# Shaping an antibody Fv against the quinol monooxygenase YgiN

A tryptophan stands out on one helix of this site, in a patch of helices and strands that mixes nonpolar and polar side chains. The target is the quinol monooxygenase YgiN from Microbacterium, and the binder is an antibody Fv. All structures and binding outcomes here are computed predictions, and none is measured.

Target sequence: MIRTILTFDVPLDRIDSILDAYEREDILQRSMDEAGGVAADISVATDGSGRVLVTALWPDEAAYQRWVDNPFRAESNGRLGELMNGVVGVGQTFRVMSGAEG

Starting design: VH: QVQLVQSGAEVKKPGASVKVSCKASGYTFTNRWMNWVRQATGQGLEWMGGMWVGTGETGYAQKFQGRVTMTTNTAISTAYMELSSLRSEDTAVYYCVRVDFGYGPDPDLQIIGPWGQGTLVTVSS VL: QSVLTQPPSASGTPGQRVTISCSGSSSNIGLFDVSWYQQLPGTAPKLLIYSNNRRPSGVPDRFSGSKSGTSASLAIGGLQSEDEADYYCAALDRSGTLSLVFGGGTRLTVL

Folding the sequences together gives this model.
Amino acid sequence: MIRTILTFDVPLDRIDSILDAYEREDILQRSMDEAGGVAADISVATDGSGRVLVTALWPDEAAYQRWVDNPFRAESNGRLGELMNGVVGVGQTFRVMSGAEG
Amino acid sequence: QVQLVQSGAEVKKPGASVKVSCKASGYTFTNRWMNWVRQATGQGLEWMGGMWVGTGETGYAQKFQGRVTMTTNTAISTAYMELSSLRSEDTAVYYCVRVDFGYGPDPDLQIIGPWGQGTLVTVSS
Amino acid sequence: QSVLTQPPSASGTPGQRVTISCSGSSSNIGLFDVSWYQQLPGTAPKLLIYSNNRRPSGVPDRFSGSKSGTSASLAIGGLQSEDEADYYCAALDRSGTLSLVFGGGTRLTVL
Repeated sequence: MIRTILTFDVPLDRIDSILDAYEREDILQRSMDEAGGVAADISVATDGSGRVLVTALWPDEAAYQRWVDNPFRAESNGRLGELMNGVVGVGQTFRVMSGAEG
Repeated sequence: QVQLVQSGAEVKKPGASVKVSCKASGYTFTNRWMNWVRQATGQGLEWMGGMWVGTGETGYAQKFQGRVTMTTNTAISTAYMELSSLRSEDTAVYYCVRVDFGYGPDPDLQIIGPWGQGTLVTVSS
Repeated sequence: QSVLTQPPSASGTPGQRVTISCSGSSSNIGLFDVSWYQQLPGTAPKLLIYSNNRRPSGVPDRFSGSKSGTSASLAIGGLQSEDEADYYCAALDRSGTLSLVFGGGTRLTVL
């Protein structure tokens, strides 16, 4: 399993618009459906900083590569990018070694 | 397919200005960071500045502050870089370069490219 | 002076493996992905590697990239005469206003 994360800082007055755009674009669910991903979510830091975390789980590198190559990714990034002008994220990729369910 | 096509070579005298165009196709022009990079003959790549096309916000390298202006015409998906008070050391190939960002569930955020084909600007007395 | 540090030259013979280093800082390679470009004389830079280790379609698998901490490396295996070119690393930098930073370039000679 591969875990991807993206963190970025958003002006506080823009957070609701950005979250609404993620929902309207349905990019998280669509990425899972079209690339065979496991799960994805978007979260906001509880400390009031405006930090946003986007995460996803992929069964393997091939599934993640299918999303990277998907035309809808480019189209949605284009539409989201207009709201995200000046906002730059930091991404990381992890191999999942162990886990548990609650 | 994503393409950046630049205007043709220019010959200028010292003290003049030059405006290079960069026409984009194959992506949503207003949603990317457009940048300009130059390269003098036999030298490395030098970032001049960039523009967030959607907001028009610009950032310029300190070396070019006051001499460079970056603009766009979004109706025709074209970016412009204007460099004023030209000197012989401004002789270089000028490139436009798109930077793409990901905002989905993917860490592949910074794709620098494609590049335009380059525009040679020669400054000679 | 370039913000990212590359050796000014490298060389190898056909069939060998050559590596080109790229050293940066916590404000660039430490935060952001590294890309690599090949530049043939008289042409625009061509993307070889993005996202540290990914190849765009059409780039041979003998080109590979890696990143560790604030440094990156491009490896060229099975060296061919056509690989003789200049190679640049690049990344974003956030030490001040967001910018692009480049290595000084490495001239690869195939002997």

Binder residues carry H: for the heavy chain or L: for the light chain, while target residues have no prefix. Numbering runs sequentially along each chain. At the start, CDR-H3 lies against that tryptophan, W67, and the neighboring strands. Each trial makes a replacement in the reference, meaning the best design so far.

## H:L109→Q

What does glutamine do at this CDR-H3 position? The design is level with the reference by the score. Leucine packs against L6, G89 and V90, whereas glutamine only grazes L6 and G89, so that packing seems dispensable.

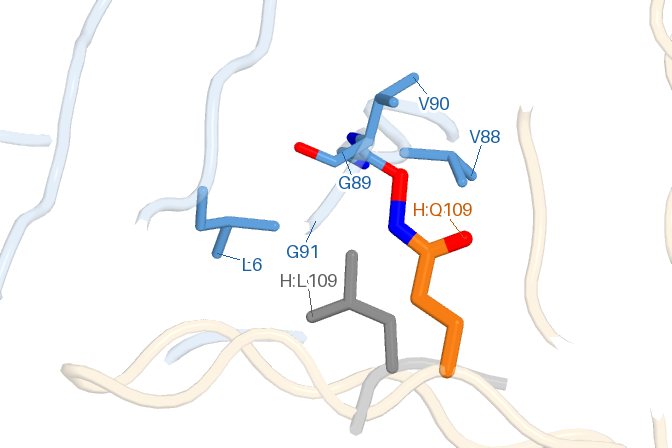
H:L109→Q near L6, G89 and V90, with the old side chain gray, the new one orange and target residues blue. Dashes in these pictures mark polar contacts in a single prediction; the description keeps to bonds found in a majority of the models.

## H:G104→N

How does asparagine compare with this CDR-H3 glycine? By the score, they tie. Glycine makes only glancing contacts, while asparagine rests against W67 and N77 and hydrogen-bonds to S76. However, H:P105 loses its hold on T4, S31 and W58, which may cancel the gain.

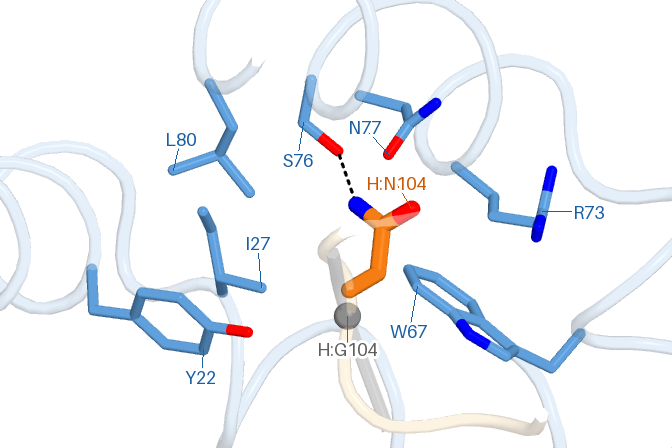
H:G104→N near W67, S76 and N77.

## H:T55→N

Does exchanging small polar residues in CDR-H2 matter? The score is essentially unchanged. Both lie against N85, and a new contact between L:L31 and V90 brings no evident benefit.

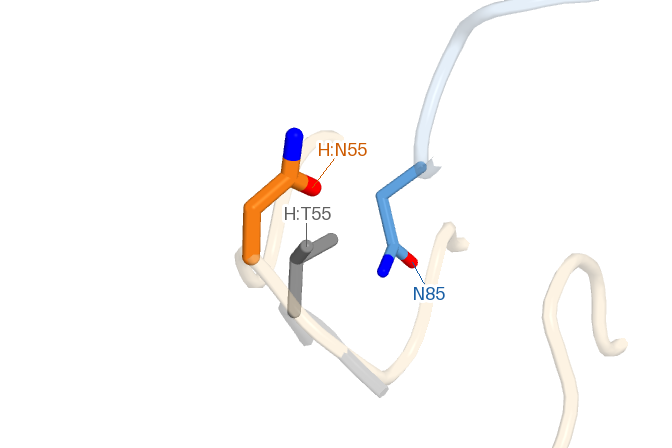
H:T55→N beside N85.

## L:R54→Y

What happens with tyrosine in CDR-L2? The result is inferior by the score. Arginine forms a salt bridge with E61 and a hydrogen bond to Q65, and it leans on Y64. Tyrosine only packs against Y64 and Q65, suggesting that the charge pairing matters.

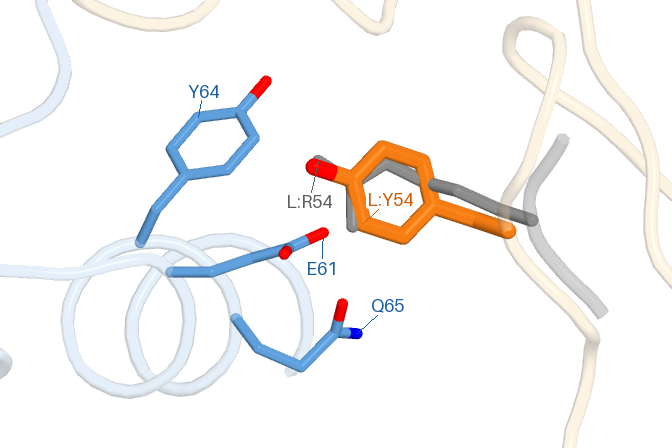
L:R54→Y with E61, Y64 and Q65.

## H:F101→Y

What follows from adding a hydroxyl to this CDR-H3 ring? By the score, the design is inferior. Phenylalanine sits against V88, but tyrosine loses that contact and merely brushes N77. The hydroxyl probably suits the nonpolar valine surface poorly.

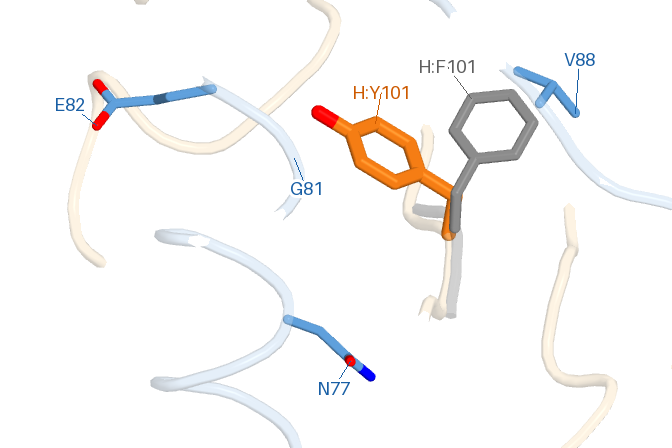
H:F101→Y with N77 and V88.

## H:P107→S

How does serine fare in place of this CDR-H3 proline? It is superior by the score, and the design becomes the reference. Proline packs against T4, Y64, G91 and Q92. Serine keeps most of that packing and adds hydrogen bonds to Y64 and T93, including a backbone bond to Y64. A small, neutral hydrogen-bonding residue appears to suit these polar neighbors.

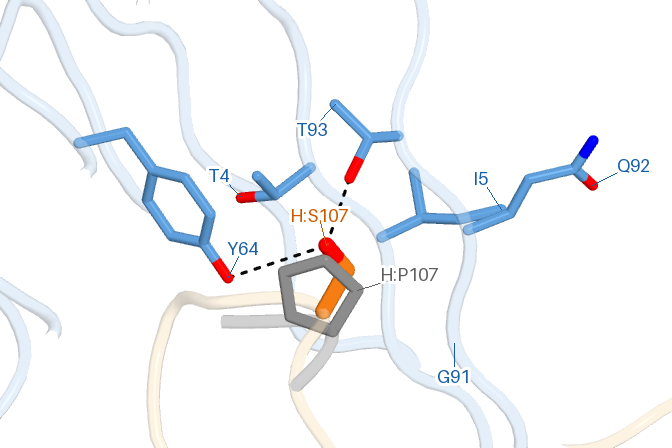
H:P107→S among T4, Y64, Q92 and T93.

## H:P105→L

What about leucine for the other CDR-H3 proline? This trial is inferior by the score. Proline nestles among I27, L28, S31 and W67, while leucine gives up S31 and reaches V54 and A56. Nearby, H:G104 loses a backbone hydrogen bond to N77, so the deeper reach may disturb the loop.

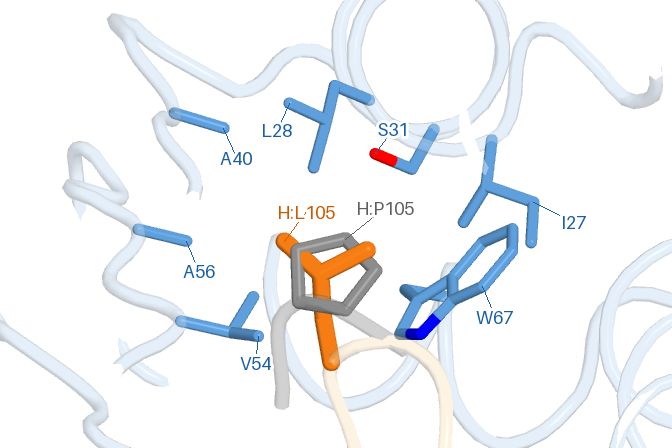
H:P105→L among I27, L28, V54, A56 and W67.

## H:G102→N

What does an amide side chain do at this point in CDR-H3? The score rates it superior, and it is carried into the reference. Glycine hardly meets L6 and N77, whereas asparagine lies against N77 and hydrogen-bonds to it. H:D106 also gains a hydrogen bond to Y64, though it loses some packing. The paired amides plausibly steady the loop.

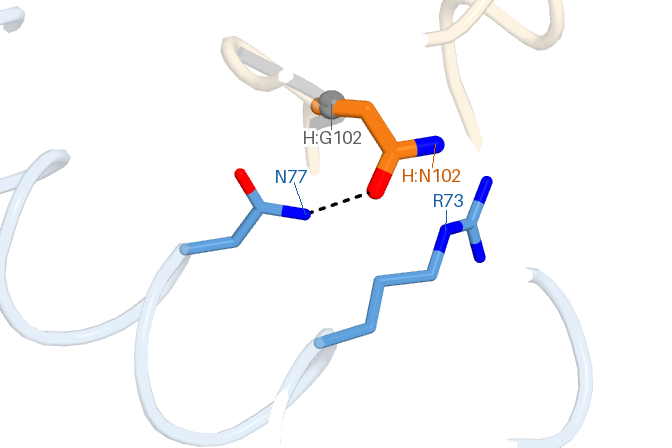
H:G102→N near R73 and N77.

## H:P105→L with H:N102 present

How does this leucine behave in the updated loop? It is far inferior by the score. It trades proline's packing on I27 and W67 for V54, A56, W58 and a backbone hydrogen bond to W67. H:D106 loses its hydrogen bond to Y64, and H:N102 and H:S107 each lose packing, again suggesting a displaced loop.

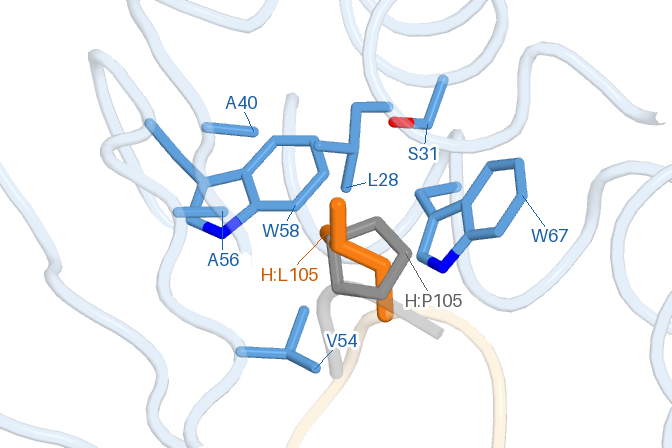
H:P105→L with L28, V54, A56, W58 and W67.

## H:P105→F

And an aromatic ring at the same position? By the score, phenylalanine is far inferior. It keeps proline's partners and adds S31, M32, V54, A56 and W58, but H:S107 no longer packs against T4 or T93. As with leucine, filling more space seems not to repay the loss of a compact ring that restrains the backbone.

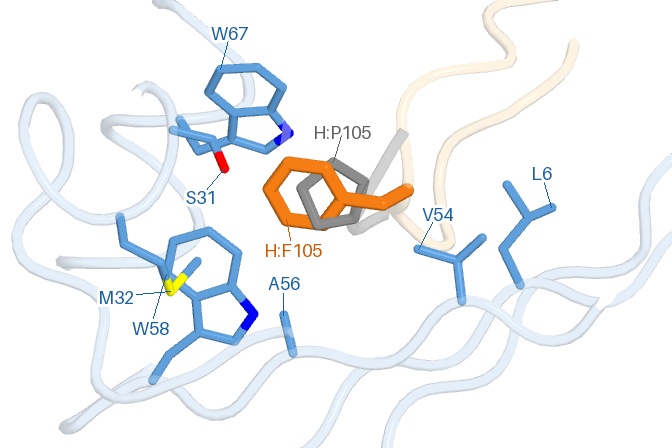
H:P105→F among S31, M32, V54, W58 and W67.

## L:Y50→T

Does shrinking this framework residue make a difference? The design stays level by the score. Tyrosine only skims Q65 and V68, and threonine makes no lasting contact, so there is apparently little to lose.

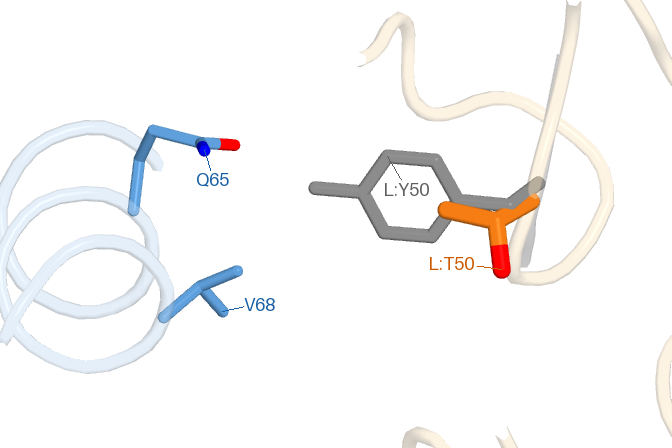
L:Y50→T near Q65 and V68.

## H:N102→L

What if a nonpolar residue of similar size replaces the CDR-H3 asparagine? The outcome is far inferior by the score. Leucine cannot make the side-chain hydrogen bond to N77 and settles against R73 and A74 instead. H:Y103 loses its backbone bond to Y22, and H:P105 shifts away from I27 and L28. Polarity, more than bulk, seems to be what this position needs.

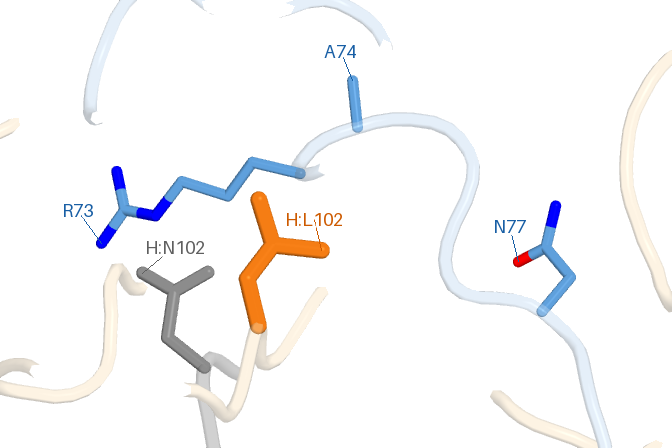
H:N102→L with R73, A74 and N77.

## L:L98→I

Does moving a side-chain branch in CDR-L3 matter? The two isomers are about equal by the score. Leucine only grazes V88 in the reference, and isoleucine packs against it to no evident advantage.

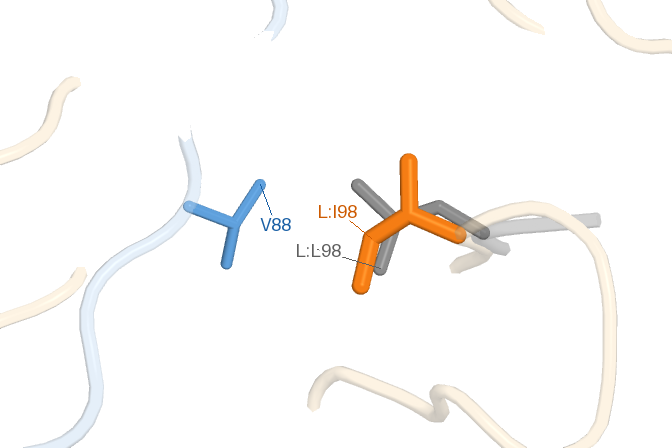
L:L98→I beside V88.

## H:L109→Q with H:N102 and H:S107 present

How does this glutamine fare in the current loop? It is now superior by the score and joins the reference. Leucine packs against G89 and V90, glutamine against V90 alone. Meanwhile, H:P105 regains its backbone hydrogen bond to T4 and its packing on S31 and W58. Glutamine's own contacts do not explain the gain. Since the same replacement is neutral in the starting design, it may help only the altered loop to settle.

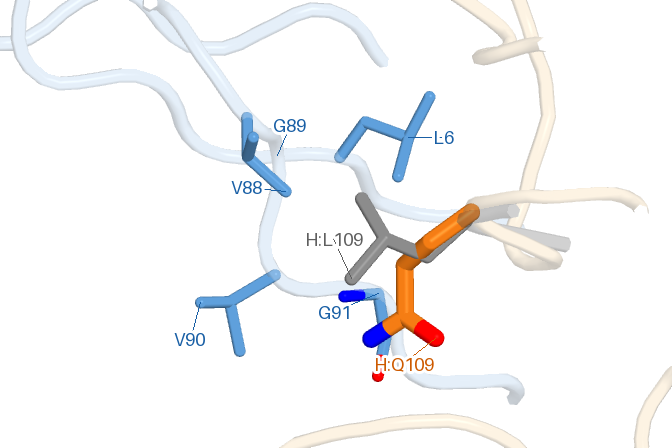
H:L109→Q near L6, G89 and V90.

## H:S107→P

What does restoring the original proline do? The reversion is far inferior by the score. Proline still packs against T4 and Q92, but serine's hydrogen bonds to Y64 and T93 disappear, and H:Y103 loses its packing on L80 and G81. This supports a role for those hydrogen bonds in seating the loop.

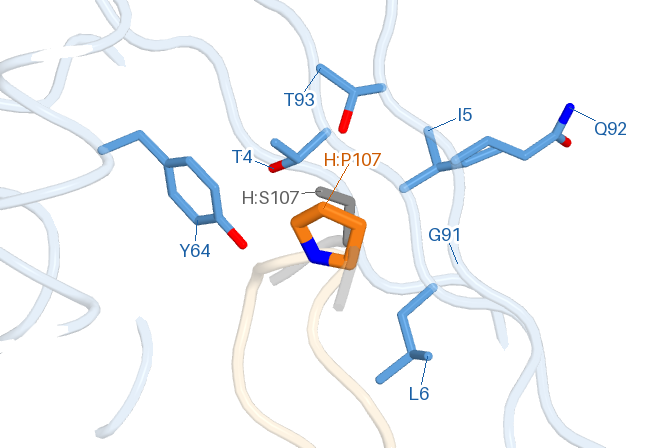
H:S107→P among T4, Y64, Q92 and T93.

## H:S107→D

How does aspartate compare with the serine? By the score it is far inferior, although it also hydrogen-bonds to Y64 and T93. H:P105 loses its backbone bond to T4, and H:D106 loses both its backbone pairing and its packing with L6. A third consecutive negative charge, between H:D106 and H:D108, may push the loop off the strand.

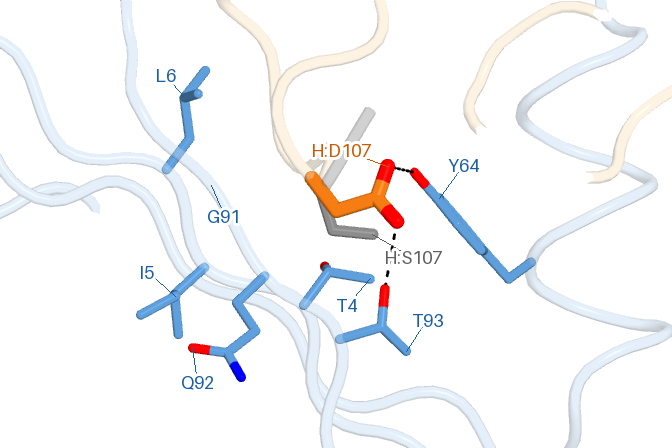
H:S107→D with T4, L6, Y64 and T93.

## L:L31→Y

What does a larger residue in CDR-L1 bring? The design is inferior by the score. Tyrosine packs against V90, which leucine only brushes, but CDR-H3 loses its backbone hydrogen bonds to T4 and L6. The peripheral gain probably comes at the expense of the central loop's fit.

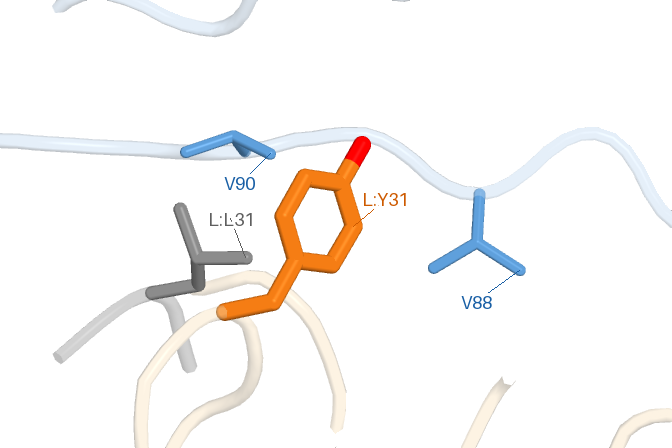
L:L31→Y near V88 and V90.

## L:L92→I

Does isoleucine change anything at this CDR-L3 position? The score shows no real difference. Leucine scarcely reaches V88 and isoleucine has no persistent target contact, so neither seems to contribute much.

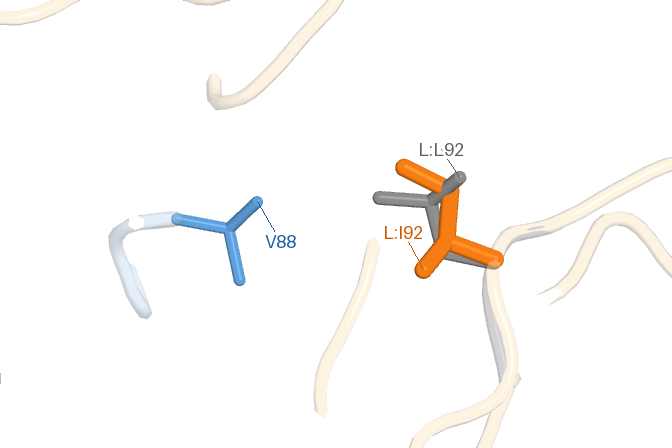
L:L92→I near V88.

## The resulting design

The best design carries H:G102→N + H:P107→S + H:L109→Q. It is far superior to the start by the score, and its interface is predicted with confidence.

Final design: VH: QVQLVQSGAEVKKPGASVKVSCKASGYTFTNRWMNWVRQATGQGLEWMGGMWVGTGETGYAQKFQGRVTMTTNTAISTAYMELSSLRSEDTAVYYCVRVDFNYGPDSDQQIIGPWGQGTLVTVSS VL: QSVLTQPPSASGTPGQRVTISCSGSSSNIGLFDVSWYQQLPGTAPKLLIYSNNRRPSGVPDRFSGSKSGTSASLAIGGLQSEDEADYYCAALDRSGTLSLVFGGGTRLTVL

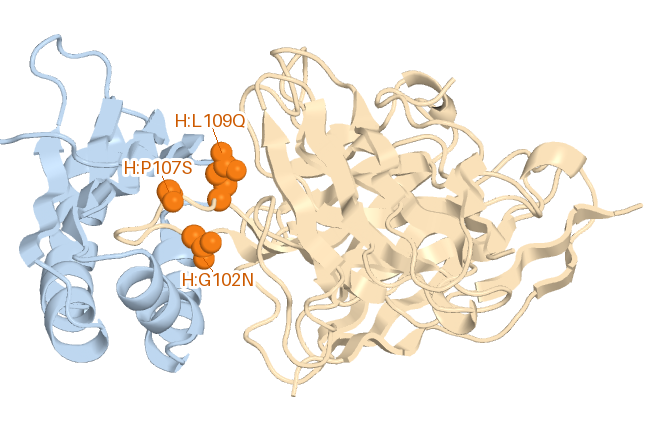
The whole final complex, with the target pale blue, the binder pale orange and side chains that differ from the start as orange spheres.

## What this target wants from a binder

The predictions favor a closely fitted CDR-H3 whose backbone hydrogen-bonds to T4 and L6. They favor phenylalanine at H:101 against V88, an amide at H:102 for N77, and compact proline at H:105 among I27, L28, S31, W58 and W67. At H:107 they prefer small, neutral serine for Y64 and T93. Glutamine at H:109 helps once H:N102 and H:S107 are present. Outside this loop, arginine at L:54 is favored opposite E61.

Other residues carry the modelled interface but are never varied. H:Y103 lies against F8, L80, G81 and M84, while H:D106 and H:D108 form salt bridges with R73. H:N31 meets G78 and E82, and H:W52 covers N85, G86 and V88.

The predictions disfavor larger side chains at H:105, leucine at H:102, proline or aspartate at H:107, and tyrosine at H:101, L:31 or L:54. The replacements tried at H:55, H:104, L:50, L:92 and L:98 change little. Extra packing appears to be a poor trade when it loosens the central loop's hydrogen bonds.